Client: The target is biphenyl 2,3-dioxygenase from Chloroflexota, possibly just one domain of it: MSNERVASASDIPVGEVRVVECGGRSLAVSNVDGELYAIDNRCTHDDGPLGEGKLRNGRVICPRHGAAFDAKTGRVLSLPAVRNVQAFRVTVDGDDVFIDCEAAS

The starting design is a nanobody: QVQLVESGGGLVQAGDSLRLSCAASGRTFSDYSLGWFRQAPGKERERVASIYSRNGSTDYADSVKGRFTISRDNAKRTLYLQMNTLKPEDTAVYYCAAWEYGGDNYWGQGTQVTVSS

Structure prediction before any mutation:
């Protein structure tokens, strides 16, 4: 298990997405109705930084061309992307956010 | 909602040109970003070319740059893909698609392009 503390939960407000680092990998962490979810930060369309985009209706929307991904699962939802991104398991203990950066969820 | 119908596919020889068309019906064509996607047997679908609604910019897969040109005619509600210098590797079902930023996708049924060596 390579659970790594990546953030304070309080730094990721409800309805927002943030970039975090985990094991040398950039991830996009979303707060969907009080629950945290992590997906790869790299959009499958053009490597755009998903965590710098917006979280709307459970979707992380890439800031470059608007490709959208399910914040919980990484499933691709909106063109121009056609490939899923990897999702990662998130554990919260108090205000500490942990992610297993080597395990897909 | 928009409906999309591709045409212009067929069997051609390597080095030939072919022009695909995609006729749109329904809502205002100019509001959508548009694109061509393709799927070869045994492969995952890939993006070929896009034209974005906001600024008209275009985007191409590396494998088709310099050979393929995407364009749109808003008056005719038609998207085009001009395919020059075709290669056997371009053999696929070609799909037209339309989408809104972060929104829903609309797909055509596809048109087969087969390039013989």
């Amino acid at each position: 298990m390579s659970n790594e503390r990546v953030a304070s939960a309080s730094d990721i407000p409800v309805g927002e997405v943030r970039v975090v680092e985990c094991g040398g990998r950039s991830l996009a962490v979303s707060n969907v109705d009080g629950e945290l979810y992590a997906i790869d930060n790299r959009c499958t369309h053009d490597d755009g930084p998903l965590g710098e985009g917006k979280l709307r209706n459970g979707r992380v929307i890439c800031p470059r061309h608007g490709a959208a991904f399910d914040a919980k699962t990484g499933r691709v939802l909106s063109l121009p992307a056609v490939r899923n991104v990897q999702a990662f398991r998130v554990t919260v203990d108090g205000d500490d956010v942990f992610i297993d950066c080597e395990a897909a969820s | 909602q928009v409906q999309l119908v591709e045409s212009g596919g067929g069997l051609v020889q390597a080095g030939d040109s072919l022009r695909l068309s995609c006729a749109a019906s329904g809502r205002t064509f100019s509001d959508y970003s548009l694109g061509w996607f393709r799927q070869a047997p045994g492969k995952e679908r890939e993006r070929v070319a896009s034209i974005y609604s906001r600024n008209g910019s275009t985007d191409y897969a590396d494998s088709v740059k310099g050979r393929f040109t995407i364009s749109r005619d808003n008056a005719k509600r038609t998207l085009y893909l001009q395919m020059n210098t075709l290669k056997p590797e371009d053999t696929a079902v070609y799909y037209c698609a339309a989408w809104e930023y972060g929104g829903d996708n609309y797909w055509g049924q596809g048109t087969q392009v087969t390039v013989s060596s």

How does it sit?

Consultant: With each chain numbered sequentially, the binder's CDR3 lies along the target's Arg59 to Gly66 and Leu77 to Pro80, while CDR2 meets His45, His65 and Pro80. The binder's framework covers the target's Leu79 and Val82, and its Glu44 forms a salt bridge with the target's Arg83. All structures and binding effects here are computed and would need experimental confirmation.

Client: Taking the best design so far as the reference, is it correct that Y101W is predicted to outperform it?

Consultant: Correct, and it becomes the reference. In CDR3, Tyr101 packed on the target's Ile61, His65 and Gly66 and hydrogen-bonded to the Cys62 and Pro63 backbone. Trp101 loses those bonds but spreads across Pro63 to Gly66, and the binder's Gly103 gains a backbone bond to the target's Arg59. A broader ring seems to suit this loop.

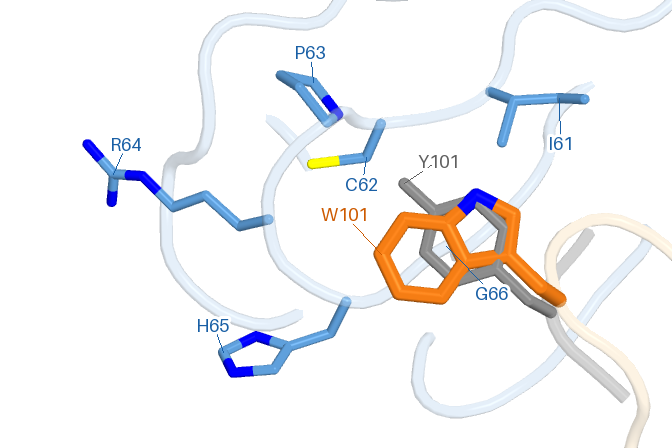
Y101W beside target Ile61 to Gly66, with the old side chain gray, the new one orange and target residues blue. Each close-up shows one of several predicted models, with close polar atoms joined by dashes; the text goes by what most predictions agree on, which may be fewer bonds.

Client: True or false: the S50N, A97G mutant is expected to beat the reference.

Consultant: False, it should fall far behind, with no reliable bound structure. Ser50 in CDR2 only grazed the target's Pro80, and Ala97 in CDR3 its Leu79, so lost contacts hardly explain this.

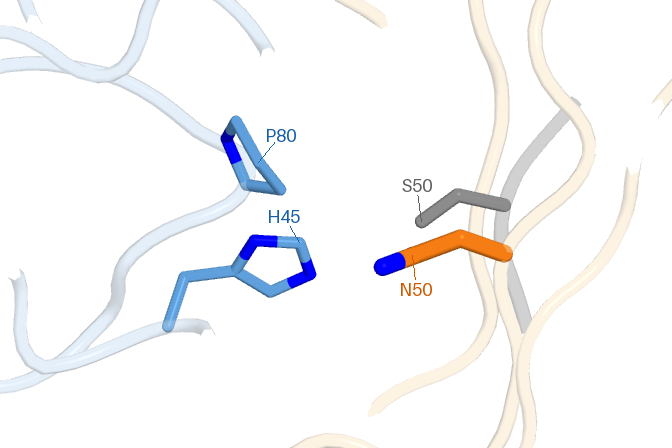
S50N near target His45 and Pro80.

Client: Is G103R a stronger or weaker binder in the predictions?

Consultant: Much weaker. Gly103's backbone bonded to the target's Arg59 and Ser78; Arg103 keeps only the Ser78 bond, and the binder's Asn105 loses its bond to the target's Leu77. A new salt bridge from the binder's Asp104 to that Arg59 does not compensate. Bulk and positive charge probably fit poorly here.

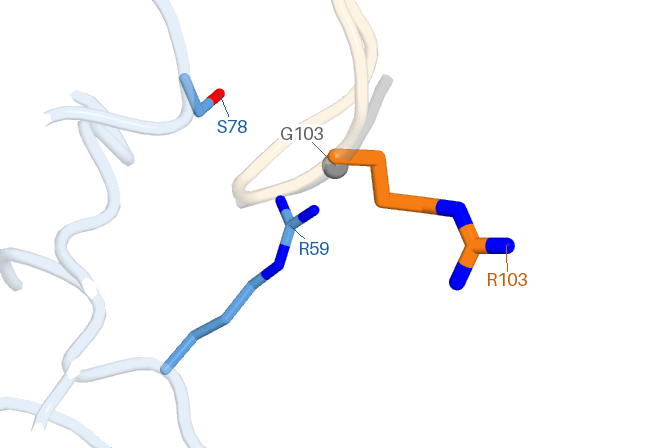
G103R with target Arg59 and Ser78.

Client: True or false: Y52W with D59G is predicted to favor binding.

Consultant: False, it strongly disfavors it, and no dependable pose emerges. In CDR2, Tyr52 hydrogen-bonded to the target's His45 and packed on His65 and Pro80, while Asp59 brushed both histidines. Tryptophan may be too large, but either mutation could be responsible.

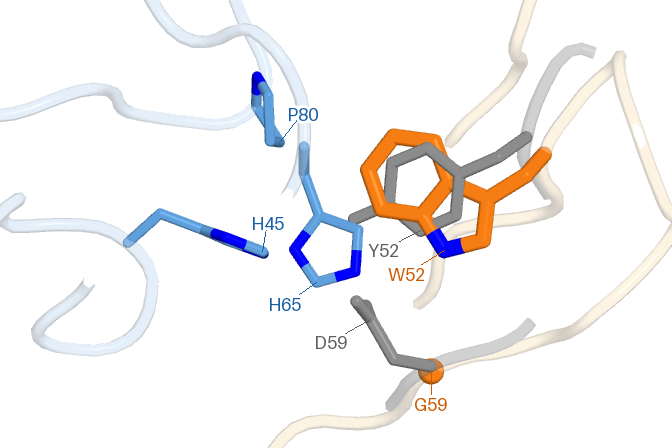
Y52W and D59G with target His45, His65 and Pro80.

Client: Is it correct to expect Y52D, E100T, W101N and G103T together to outperform the reference?

Consultant: Incorrect; they are predicted to do far worse, without a settled pose. The binder gives up both rings that packed on the target's His65, and alters positions 100 and 103, whose backbones bonded to the target's Ser78. Small polar groups probably cannot replace that packing, though the blame cannot be divided.

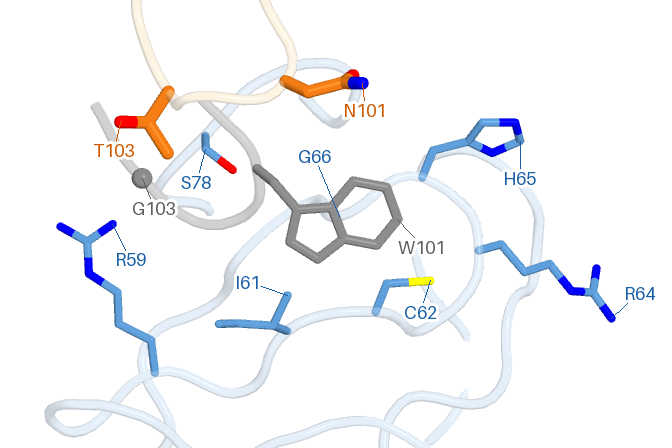
W101N and G103T near target Arg59, Ile61, His65 and Ser78.

Client: True or false: the A97W, W99F mutant would outperform the reference.

Consultant: False, its predicted binding is far poorer and its placement uncertain. The binder's Trp99 packed on the target's Leu79 and Pro80 and bonded to the Leu79 backbone. Phenylalanine lacks that side-chain donor, and Trp97 may crowd a spot where alanine just reached Leu79.

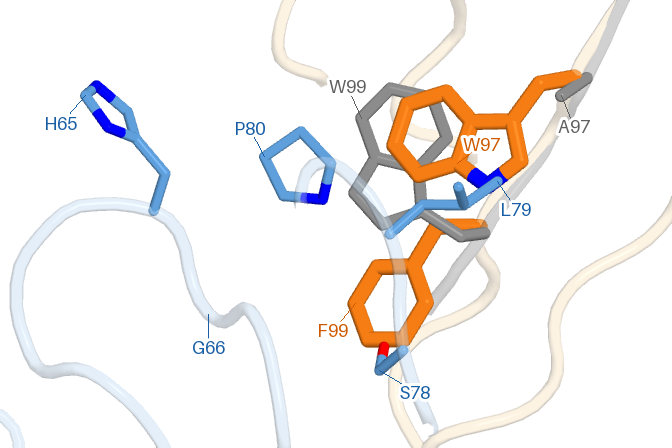
W99F and A97W, laid onto the earlier design's pose, near target Ser78, Leu79 and Pro80.

Client: Is Y52R with D59S modelled as stronger or weaker?

Consultant: Far weaker, with no credible pose. The binder loses its ring against the target's His65 and Pro80 and its acid near His45. Arginine may be a poor substitute for that ring, but it is not tested alone.

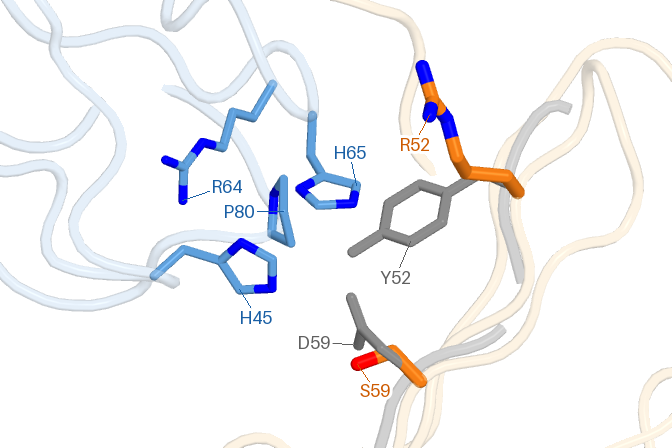
Y52R and D59S near target His45, Arg64, His65 and Pro80.

Client: True or false: D31S should favor binding.

Consultant: False; predicted binding is about unchanged, so the reference stays. Neither aspartate nor serine at this CDR1 position makes lasting contact with the target.

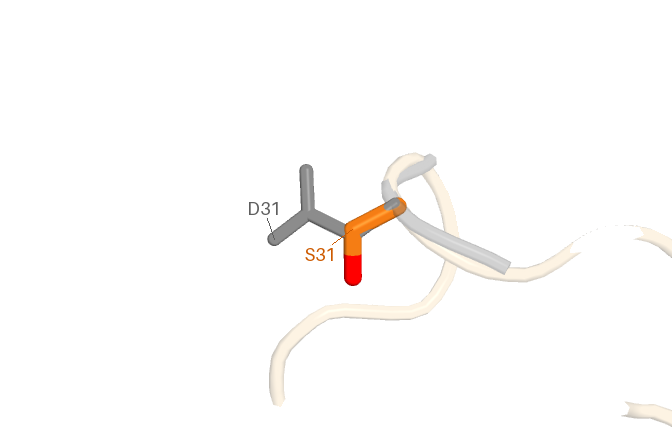
D31S, with no target residue close enough to draw.

Client: Is it correct that the L34V, Y52F, S53A, N55D mutant is predicted to outperform the reference?

Consultant: Correct, and all four carry forward. Phe52 still packs on the target's His65 and Pro80, although the binder's positions 52 and 47 both lose hydrogen bonds to the target's His45. The other mutated residues, in CDR1 and CDR2, make no steady contact. The hydroxyl looks dispensable, but the contacts do not explain the gain.

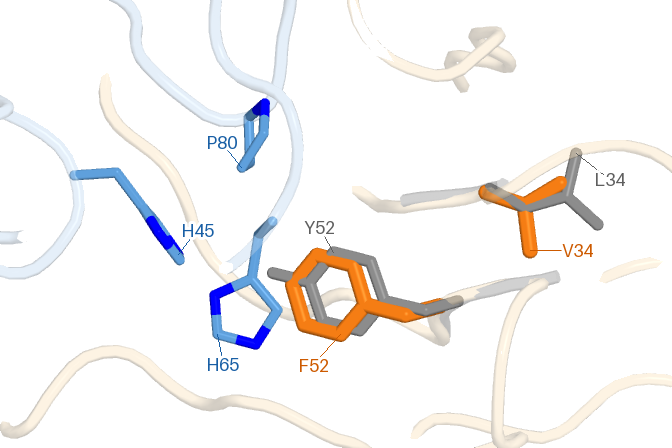
Y52F and L34V, with target His45, His65 and Pro80.

Client: True or false: V34L, F52Y, D55N and W101Y together would beat this reference.

Consultant: False, they are predicted to underperform. The binder's restored tyrosines recover their bonds to the target's His45, Cys62 and Pro63, but packing on Pro63 and Arg64 goes, as does the bond from the binder's Gly103 to the target's Arg59. That fits the earlier preference for Trp101, though the other reversions may contribute.

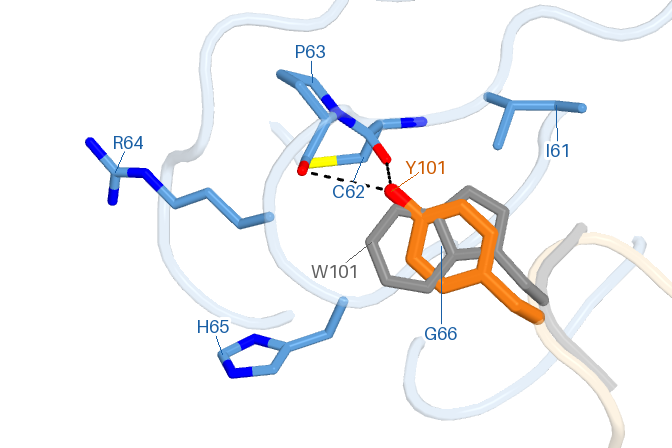
W101Y beside target Ile61 to Gly66.

Client: Is G102F expected to be stronger or weaker?

Consultant: Much weaker. The backbone of the binder's Gly102 bonded to the target's Arg59 and Gly66. Phe102 trades these bonds for packing on Ile61, and the binder's Trp99 and Gly103 lose their bonds to the target's Leu79 and Arg59, respectively. A side chain probably keeps CDR3 from lying close.

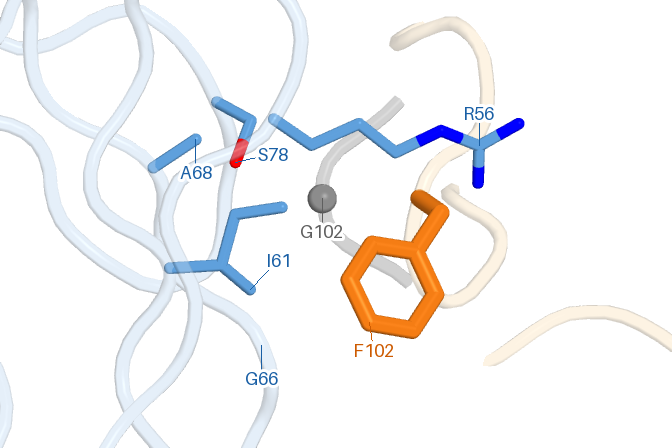
G102F near target Ile61, Gly66, Ala68 and Ser78.

Client: True or false: S50P with D59E is predicted to favor binding.

Consultant: True, and this becomes the reference. Pro50 makes no steady contact, while Glu59 keeps the bond to the target's His45 despite nearing the like-charged Asp46. The binder's framework Arg47 gains backbone contacts, hydrogen-bonding to the target's His45 and Pro80, and packs on that proline. The pair may help seat Arg47, though neither earns separate credit.

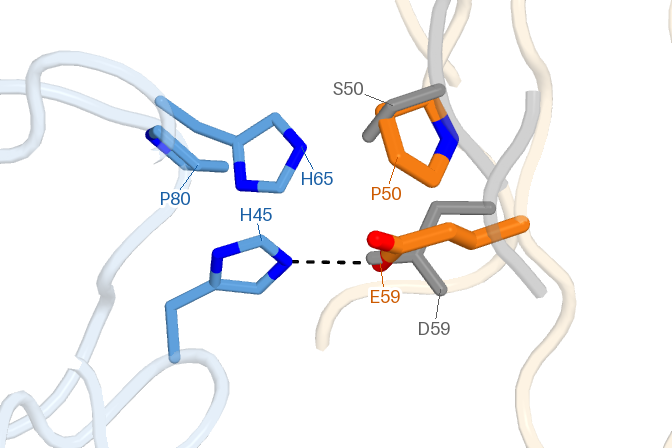
D59E and S50P with target His45, His65 and Pro80.

Client: Is it correct to expect an improvement from F52L, R54V, D104T and N105S?

Consultant: Incorrect; the prediction is far worse, with no trustworthy pose. Phe52 packed on the target's His45, His65 and Pro80, Arg54 bonded to its Arg64 backbone, and Asp104 skimmed its Arg59. The binder's Asn105 bonded to the target's Leu77 and Leu79 backbone, which serine may be too short to reach. Several of these losses could matter.

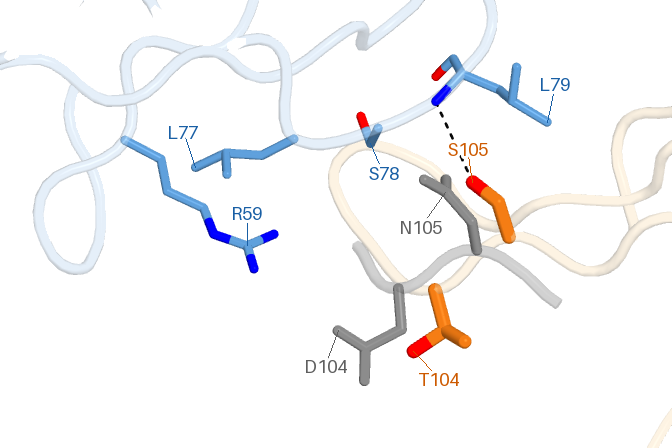
N105S and D104T near target Arg59, Leu77, Ser78 and Leu79.

Client: True or false: the E59D, W99Y mutant would outperform the reference.

Consultant: False, it is predicted to trail badly. Tyr99 packs on the target's Leu79 and Pro80 but loses the Leu79 backbone bond. Asp59 still bonds to the target's His45 and avoids Asp46, yet the binder's Arg47 loses its recently gained contacts. Either mutation could account for the drop.

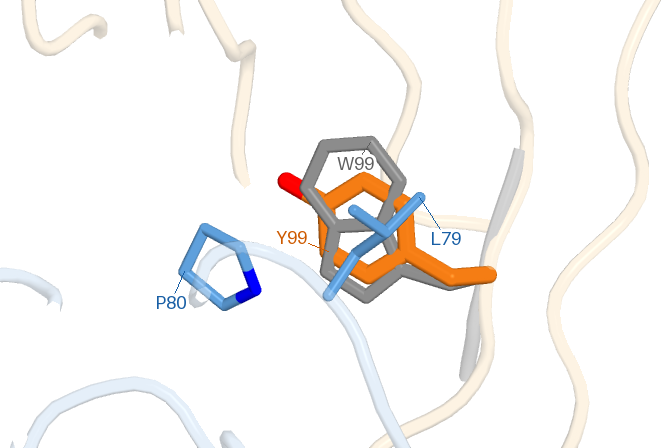
W99Y with target Leu79 and Pro80.

Client: Is F52M stronger or weaker, as modelled?

Consultant: Weaker, even though the binder's Glu59 no longer sits close to the target's Asp46. Met52 keeps the packing on the target's His65 and Pro80 but loses His45. A flat ring apparently fills this space better than a flexible chain.

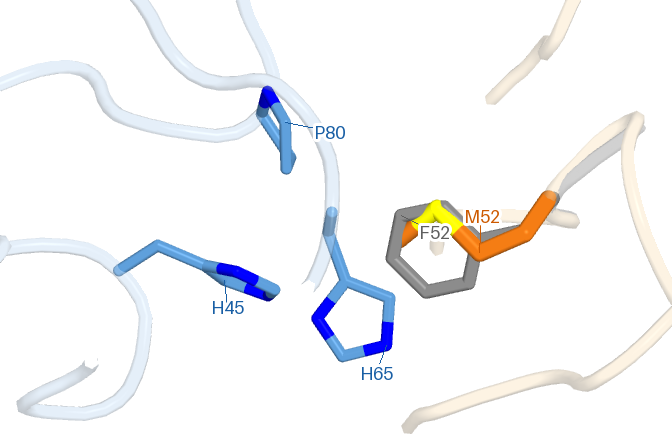
F52M with target His45, His65 and Pro80.

Client: True or false: G102V should favor binding.

Consultant: False; it is predicted to disfavor binding heavily, leaving no well-defined pose. Branched valine probably obstructs the close approach that let glycine bond to the target's Arg59 and Gly66.

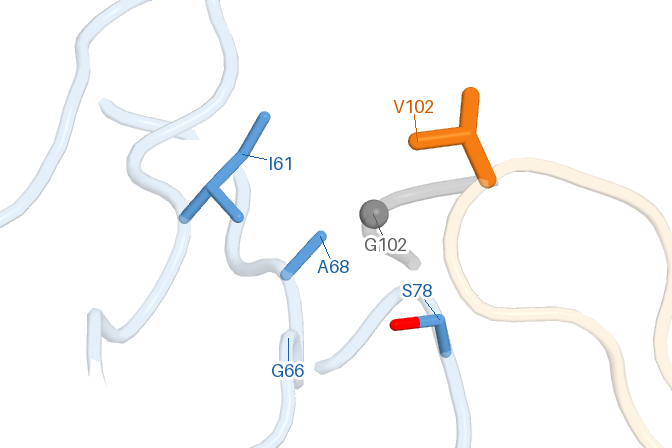
G102V near target Ile61, Gly66, Ala68 and Ser78.

Client: Is it correct that G102A with N105F is predicted to outperform the reference?

Consultant: Incorrect; it falls far short and cannot be placed reliably. Even alanine may crowd the binder's position 102, but Phe105 also lacks the amide that bonded to the target's Leu77 and Leu79, so the cause stays open.

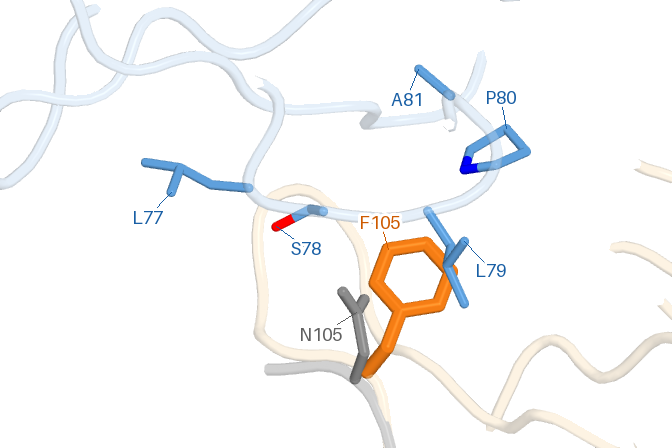
N105F, laid onto the earlier design's pose, beside target Leu77 to Ala81.

Client: Which design comes out best overall?

Consultant: The one carrying L34V, S50P, Y52F, S53A, N55D, D59E and Y101W, which has a confidently modelled interface and is predicted to bind far better than the start: QVQLVESGGGLVQAGDSLRLSCAASGRTFSDYSVGWFRQAPGKERERVAPIFARDGSTEYADSVKGRFTISRDNAKRTLYLQMNTLKPEDTAVYYCAAWEWGGDNYWGQGTQVTVSS

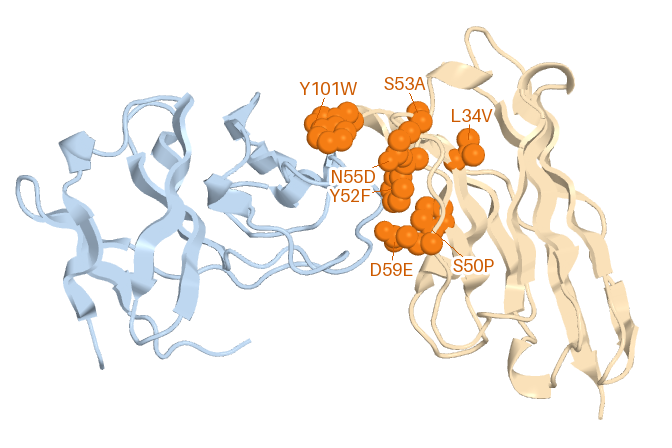
The final complex, with the target pale blue, the binder pale orange and side chains that differ from the start as orange spheres.

Client: So what does this target want from a binder?

Consultant: The predictions favor aromatic rings against its loops: the binder's Trp101 over Pro63 to Gly66, Phe52 against His45, His65 and Pro80, and Trp99 on Leu79 and Pro80. They also favor glycine at binder positions 102 and 103, leaving the backbone free to bond to the target's Arg59, Gly66 and Ser78.

The best design offers hydrogen bonds to the target's backbone from Arg47, Arg54, Trp99 and Asn105, and pairs Pro50 with Glu59, an acid that reaches the target's His45. Its framework Phe37, Trp107 and Glu44, never varied, hold the target's Leu79, Val82 and Arg83. Avoid bulk at binder positions 102 and 103 and losing the ring at 52, and be wary of replacing Trp99 or Asn105, although those two change only alongside other mutations.